Biochemist: The target is a carrier domain-containing protein from Actinomycetes: MTSADWPDDFEKAVRQHLPLLADGTALTSEASLLALGLDSLATVGLLVEVEETFAVQFPDEDLRAETFATPATLWAVVVRLRDGAAT
The starting antibody Fv, with heavy (HC) and light (LC) chains numbered sequentially, is: VH: EVQLVESGGGLVKPGGSLRLSCAASGFTFSDDSMHWVRQAPGKGLEWVSSIDSDGDIIYYADSVKGRFTISRDNSGNSLFLQMNSLRVEDTAVYYCARGTEEDDDGRISYTMVNWGQGTLVTVSS VL: QSVLTQTPSASGTPGQRVTISCSGSRSSMRLLYIYWFQQFPGAAPQLLIYRNDERASGVPARFSGSKSDTSASLAISGLRSEDEAHYYCAAGAFFHLDYVFGGGTKVTVL

Structural biologist: All structures and binding outcomes here come from computation, not measurement.

Biochemist: The first trial makes LC S28L, R30I, G92M and F94T. LC Ser28 rests on target Val44, and LC Gly92 grazes target Ser40. LC Arg30 forms a salt bridge with target Glu51, hydrogen-bonds to target Phe58's backbone and, like LC Phe94, contacts target Leu63. True or false: predicted binding improves.

Structural biologist: False, it falls sharply, with no reliable pose, so we keep the start as the working design. Isoleucine cannot make arginine's polar contacts, which may contribute.

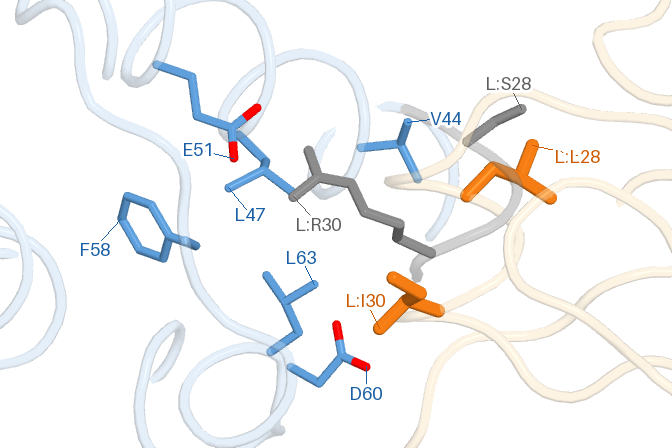
LC R30I and S28L near target Val44, Glu51 and Leu63, with old side chains gray, new ones orange and target residues blue. These views use one predicted model apiece and draw its polar contacts as dashes; the text follows the consensus of the predictions, so the two can differ.

Biochemist: Next come HC G106D with LC L31F and D98K. HC Gly106 shares a backbone hydrogen bond with target Ala65, LC Leu31 packs against target Thr43, Val44, Leu47 and Leu63, and LC Asp98 hydrogen-bonds to target Ser40. Would predicted binding strengthen?

Structural biologist: No, it weakens greatly, leaving no trustworthy pose. Phenylalanine may crowd that patch, and lysine cannot accept hydrogen bonds as aspartate does.

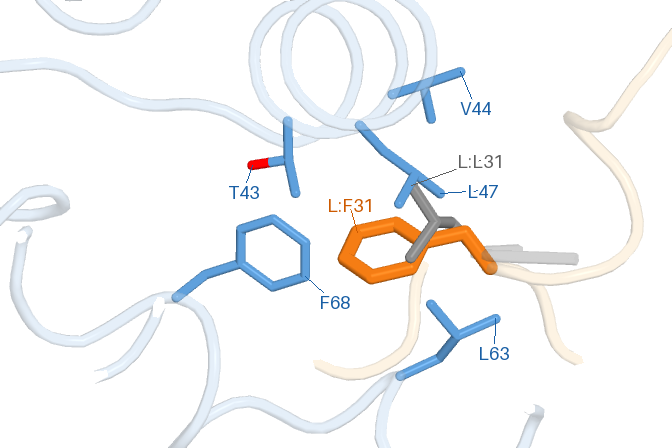
LC L31F among target Thr43, Val44, Leu47 and Leu63.

Biochemist: Take HC R107K and I108L with LC R30N. HC Arg107 hydrogen-bonds to target Asp60's backbone, HC Ile108 brushes target Ala65, and LC Arg30 reaches target Glu51. Bad news for predicted binding?

Structural biologist: Yes, bad news. HC Lys107 bonds to the backbones of target Asp60 and Leu63, but HC Leu108 loses contact and LC Asn30 only skims target Leu63. Asparagine seems too short, and lacks the charge.

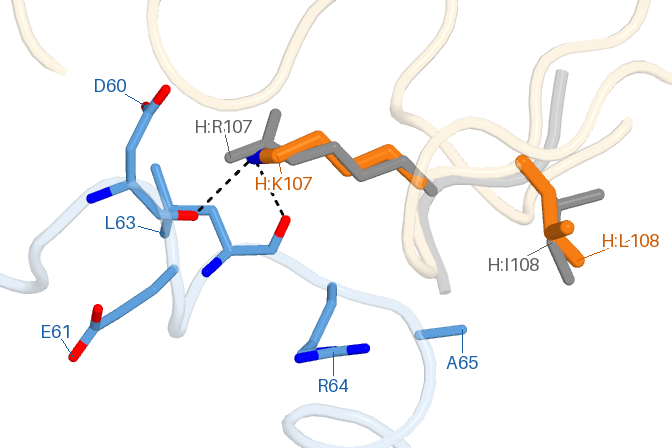
HC R107K and I108L near target Asp60, Leu63 and Ala65.

Biochemist: HC R107P with LC R30K and D98L replaces side chains bonding to target Asp60, Glu51 and Ser40, respectively. True or false: this beats the working design in prediction.

Structural biologist: False, it trails badly, without a dependable pose. Lysine keeps the charge, but proline and leucine probably forfeit those hydrogen bonds.

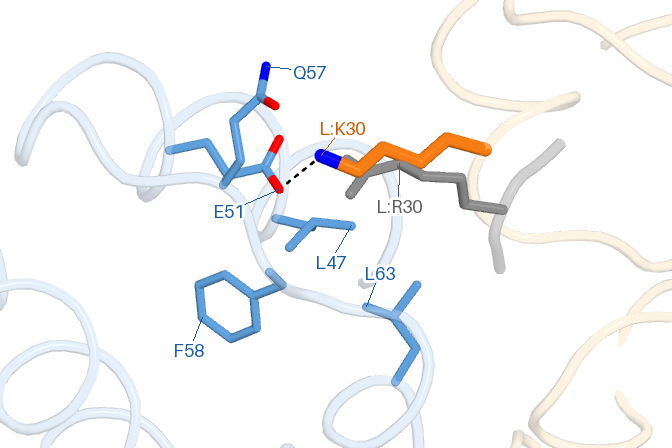
LC R30K near target Glu51, Phe58 and Leu63.

Biochemist: Consider HC G106A with LC S27I, G92L and F94L. The old residues respectively bond to target Ala65, skim the helix around target Val48, graze target Ser40 and contact target Leu63. Would modelled binding tighten?

Structural biologist: No, it loosens. All four replacements make only glancing contact. Losing the backbone bond and aromatic packing may outweigh gains elsewhere.

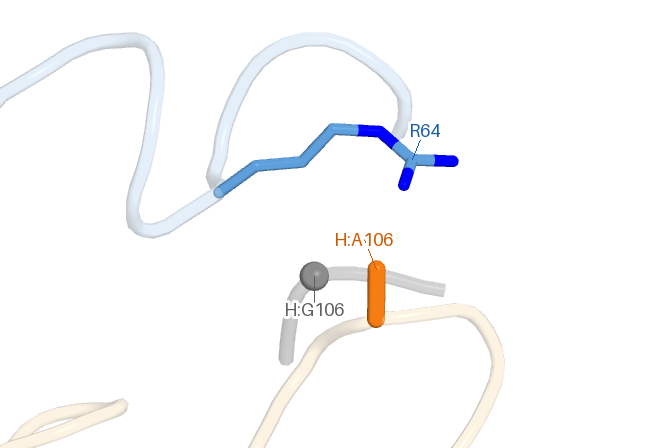
HC G106A beside target Arg64.

Biochemist: Now HC E101R and V113A with LC S28L and G92S. Neither HC position steadily touches the target, LC Ser28 meets target Val44, and LC Gly92 grazes target Ser40. Is this bad news in the model?

Structural biologist: No, good news, and all four changes enter the working design. The new residues keep the same partners, so contacts don't explain it, although leucine may suit nonpolar target Val44.

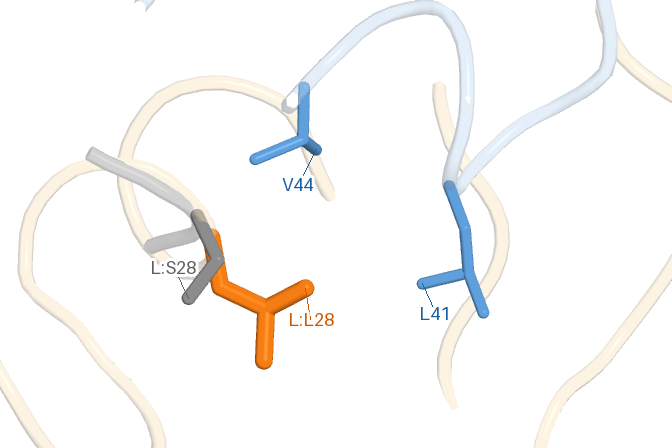
LC S28L beside target Leu41 and Val44.

Biochemist: LC L28R, R30S and F95N replace a leucine on target Val44, the arginine on target Glu51 and a ring on target Ala65 and Phe68. True or false: predicted binding rises.

Structural biologist: False, it drops. LC Arg28 takes over the bonds to target Glu51 and Phe58, LC Ser30 makes little contact, and LC Asn95 keeps only target Ala65. Relocating the arginine may cost too much packing.

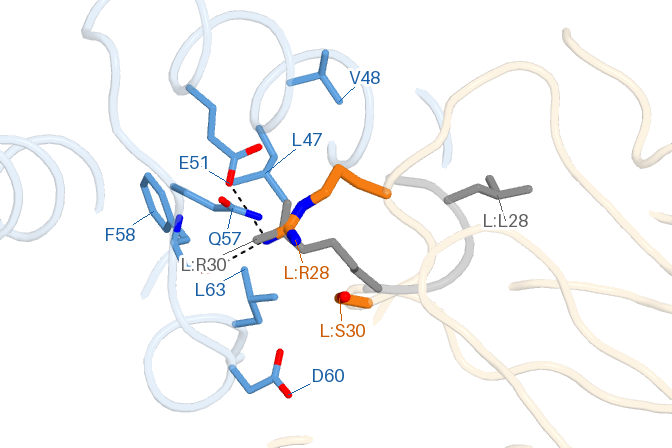
LC L28R and R30S near target Leu47, Glu51 and Phe58.

Biochemist: LC F95N returns, again replacing the ring on target Ala65 and Phe68, with HC S53G and LC Y33F, both without steady target contact. Would computed binding strengthen?

Structural biologist: Yes, and all three carry forward. LC Asn95 retains target Ala65, LC Leu31 gains target Phe68, and LC Arg30 adds a salt bridge with target Asp60. The smaller residue may let its neighbours settle closer, though no change is isolated.

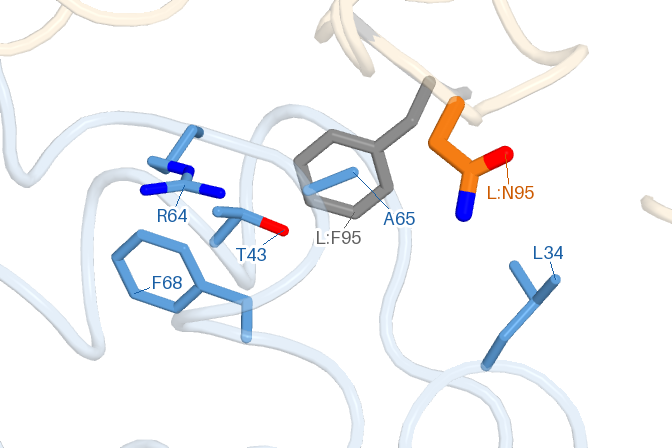
LC F95N near target Arg64, Ala65 and Phe68.

Biochemist: Try LC R30W, A93E, F94S and H96Y. LC Arg30 pairs with target Glu51 and Asp60, and LC Ala93 sits against target Ser40. LC Phe94 covers target Leu63, Arg64, Ala65 and Phe68, while LC His96 hydrogen-bonds to target Thr43 and Leu38's backbone. Bad news, computationally?

Structural biologist: Yes, very bad, and no credible pose emerges. Salt bridges, packing and hydrogen bonds are probably disrupted together.

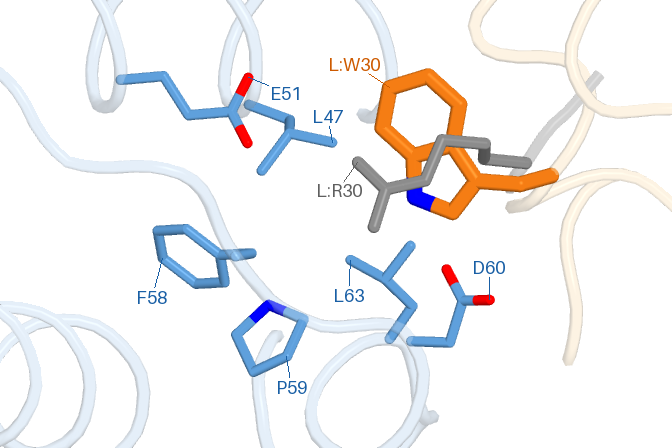
LC R30W laid onto the working design's pose, near target Glu51, Asp60 and Leu63.

Biochemist: LC R30Q, F94H and N95H replace the salt-bridging arginine, the ring spanning target Leu63 to Phe68, and the asparagine on target Ala65. True or false: the model prefers this variant.

Structural biologist: False, it does far worse. LC His95 keeps target Ala65, but LC Gln30 holds only target Leu63, and LC His94 just brushes target Arg64 and Ala65. Lost charge and hydrophobic coverage are likely causes.

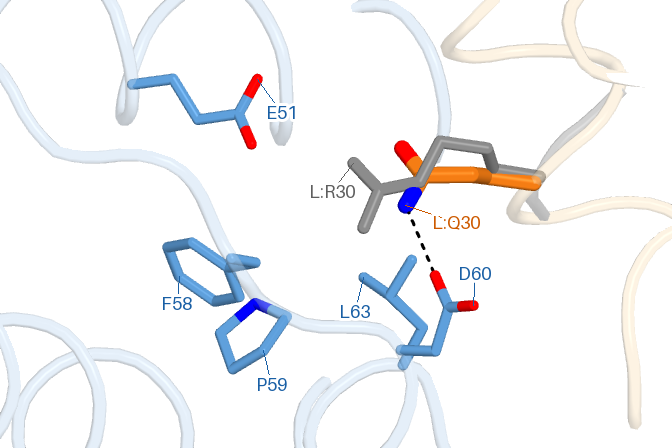
LC R30Q near target Glu51, Asp60 and Leu63.

Biochemist: What about HC I57V with LC L28I and L31G? HC Ile57 grazes target Leu34, LC Leu28 now skims target Leu41 and Val44, and LC Leu31 fills the patch around target Leu47. Would predicted binding grow?

Structural biologist: No, it stays about level, so nothing carries forward. HC Val57 loses contact and LC Gly31 hardly touches. LC Ile28 and Leu32 pack against target Val44, and LC Ser92 hydrogen-bonds to target Ser40, perhaps compensating.

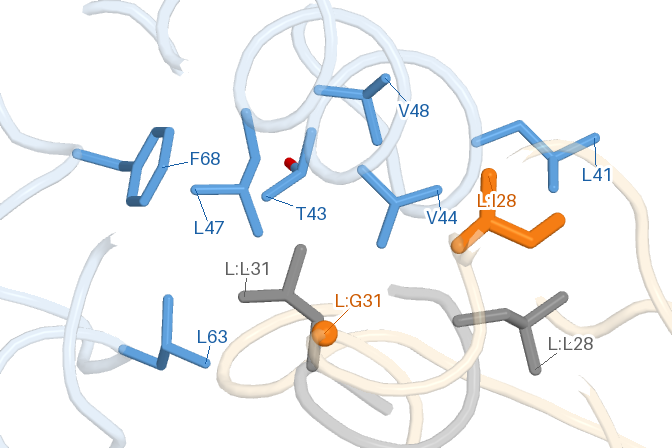
LC L31G and L28I near target Leu41, Val44 and Leu47.

Biochemist: Next are HC Y59V with LC H96E and D98K. All three old residues contact target Asp39, and the LC pair hydrogen-bond to target Leu38, Thr43 and Ser40. Is that bad for expected binding?

Structural biologist: Yes, severely, with no convincing pose. Lysine might complement target Asp39, but glutamate could repel it, and the hydrogen-bond network probably breaks.

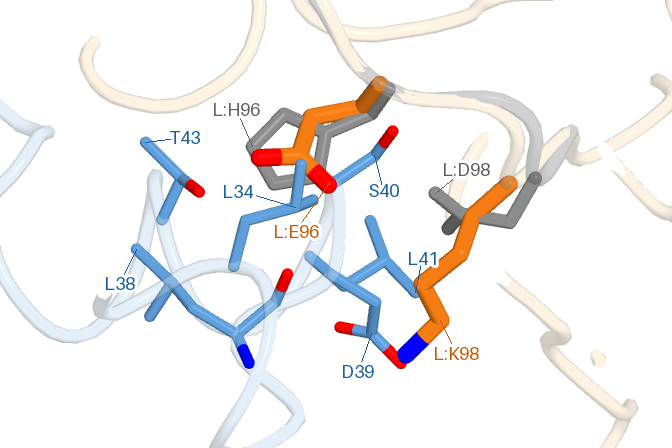
LC H96E and D98K laid onto the working design's pose, near target Asp39, Ser40 and Thr43.

Biochemist: HC Y59V with LC L31P and D98G replaces residues on target Asp39, Leu47 and Ser40, respectively. True or false: modelled binding improves.

Structural biologist: False, it declines steeply, and the pose is uncertain. Proline may distort CDR-L1, while glycine offers target Ser40 no side chain.

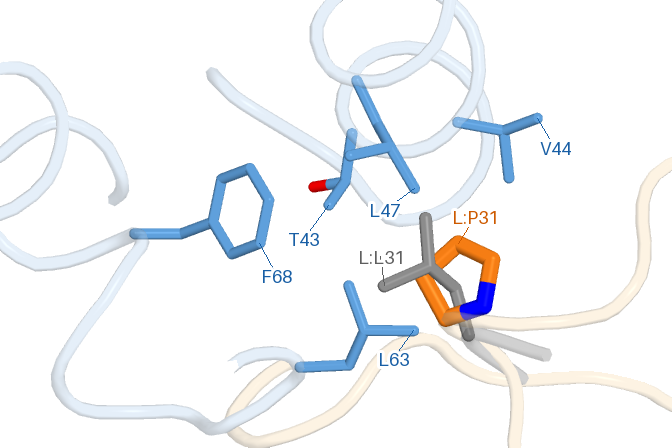
LC L31P among target Val44, Leu47 and Leu63.

Biochemist: Then LC L31Y, L32I and A93D. LC Leu31 occupies the hydrophobic patch, LC Leu32 skims target Ser40 and Val44, and LC Ala93's backbone bonds to target Ser40. Would predicted affinity increase?

Structural biologist: No, it plunges, with no reliable placement. Tyrosine may be too bulky, and aspartate may fit poorly so near acidic target Asp39.

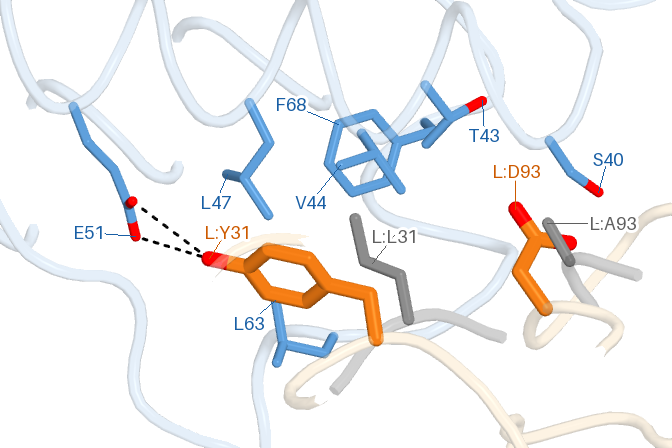
LC L31Y and A93D near target Ser40, Val44 and Leu47.

Biochemist: Take HC I57L and G106F with LC S92G and F94M. The first three positions lightly touch target Leu34, Ala65 and Ser40, respectively, and LC Phe94 covers target Leu63 to Phe68. Bad news for the prediction?

Structural biologist: Yes, it worsens. HC Leu57 packs against target Leu34 and HC Phe106 against target Arg64, while LC Gly92 still grazes target Ser40. LC Met94 loses target Ala65, perhaps missing the ring's flat face, but contacts explain little here.

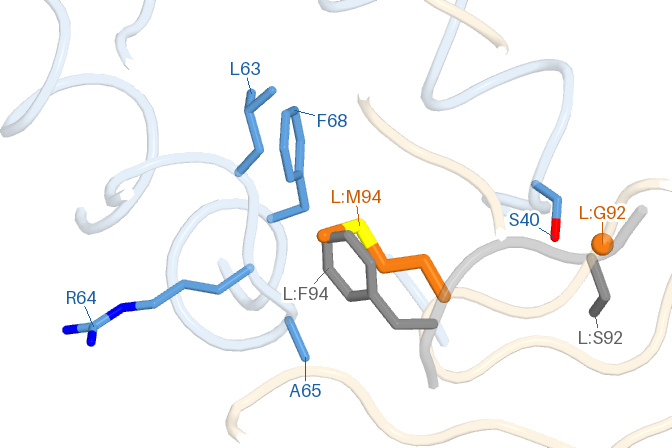
LC F94M and S92G near target Ser40, Leu63 and Phe68.

Biochemist: HC G106T with LC L28A and L31E alters light contacts with target Ala65 and Val44, plus the leucine in the hydrophobic patch. True or false: computed binding benefits.

Structural biologist: False, it suffers greatly. HC Thr106 bonds backbone to backbone with target Ala65, and LC Ala28 skims target Val44. LC Glu31 loses target Leu63 and Phe68, and burying its charge is probably costly.

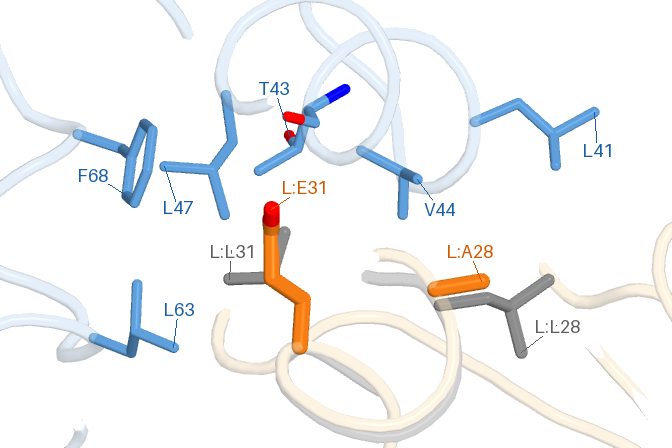
LC L31E and L28A near target Val44, Leu47 and Leu63.

Biochemist: Consider HC I57T and Y59W with LC L28W and R30N. The old residues meet target Leu34, Asp39, Val44 and the Glu51–Asp60 pair, respectively. Would modelled binding strengthen?

Structural biologist: No, it weakens markedly. HC Thr57 loses contact, HC Trp59 spreads across target Leu34 and Gly37 to Asp39, and LC Trp28 rests on target Val44. LC Asn30 keeps only target Leu63, so added packing apparently cannot replace its lost polar bonds.

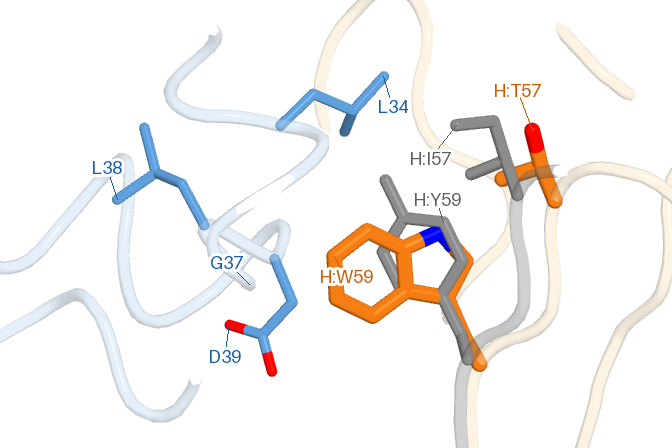
HC Y59W and I57T near target Leu34, Gly37, Leu38 and Asp39.

Biochemist: HC D52S and T111G with LC L97I change positions lacking steady target contact. Bad news for predicted binding?

Structural biologist: No, good news, and all three are kept. They still make no steady contact, but HC Ile57 gains target Ala35, and HC Tyr59 gains target Gly37 and a hydrogen bond to target Leu34's backbone. The loops may shift favorably, although LC Arg30 loses its salt bridge with target Glu51.

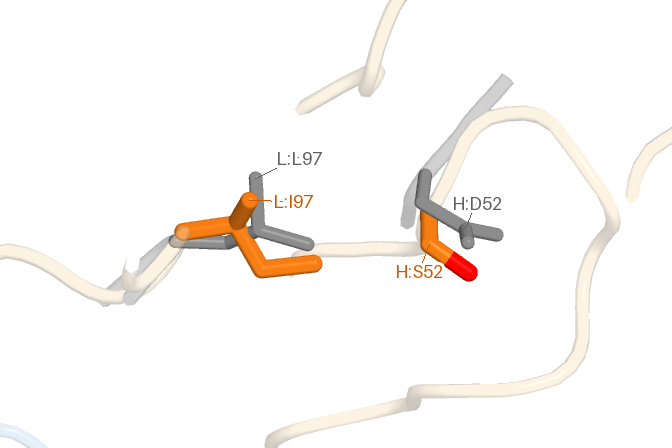
HC D52S and LC L97I, with no target residue close enough to draw.

Biochemist: Which design is best overall?

Structural biologist: That one, with a confidently modelled interface and far better predicted binding than the start: VH: EVQLVESGGGLVKPGGSLRLSCAASGFTFSDDSMHWVRQAPGKGLEWVSSISGDGDIIYYADSVKGRFTISRDNSGNSLFLQMNSLRVEDTAVYYCARGTREDDDGRISYGMANWGQGTLVTVSS VL: QSVLTQTPSASGTPGQRVTISCSGSRSLMRLLFIYWFQQFPGAAPQLLIYRNDERASGVPARFSGSKSDTSASLAISGLRSEDEAHYYCAASAFNHIDYVFGGGTKVTVL

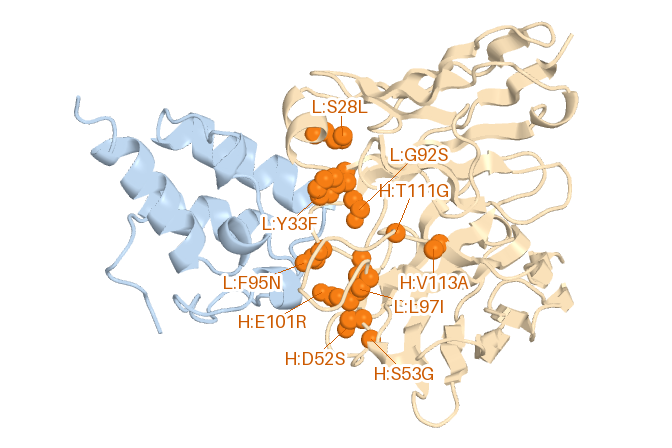
The final complex, target pale blue and binder pale orange, with side chains differing from the start as orange spheres.

Biochemist: What does this target want?

Structural biologist: The predictions favor aliphatic LC Leu28, Leu31 and Leu32 around target Val44, and aromatic LC Phe94 over target Leu63 to Phe68. They favor long, positive LC Arg30 reaching target Asp60 and Phe58's backbone. Around target Leu38 to Thr43, they favor small LC Ala93 and hydrogen-bonding LC His96, LC Asp98 and HC Tyr59.

They argue against replacing LC Arg30, Phe94 or Asp98, and against rings, proline or negative charge at LC 31, where glycine was tolerated in one combination. Each gain preserved those anchors and included changes outside direct contact. Since changes always came in groups, these preferences remain inferences.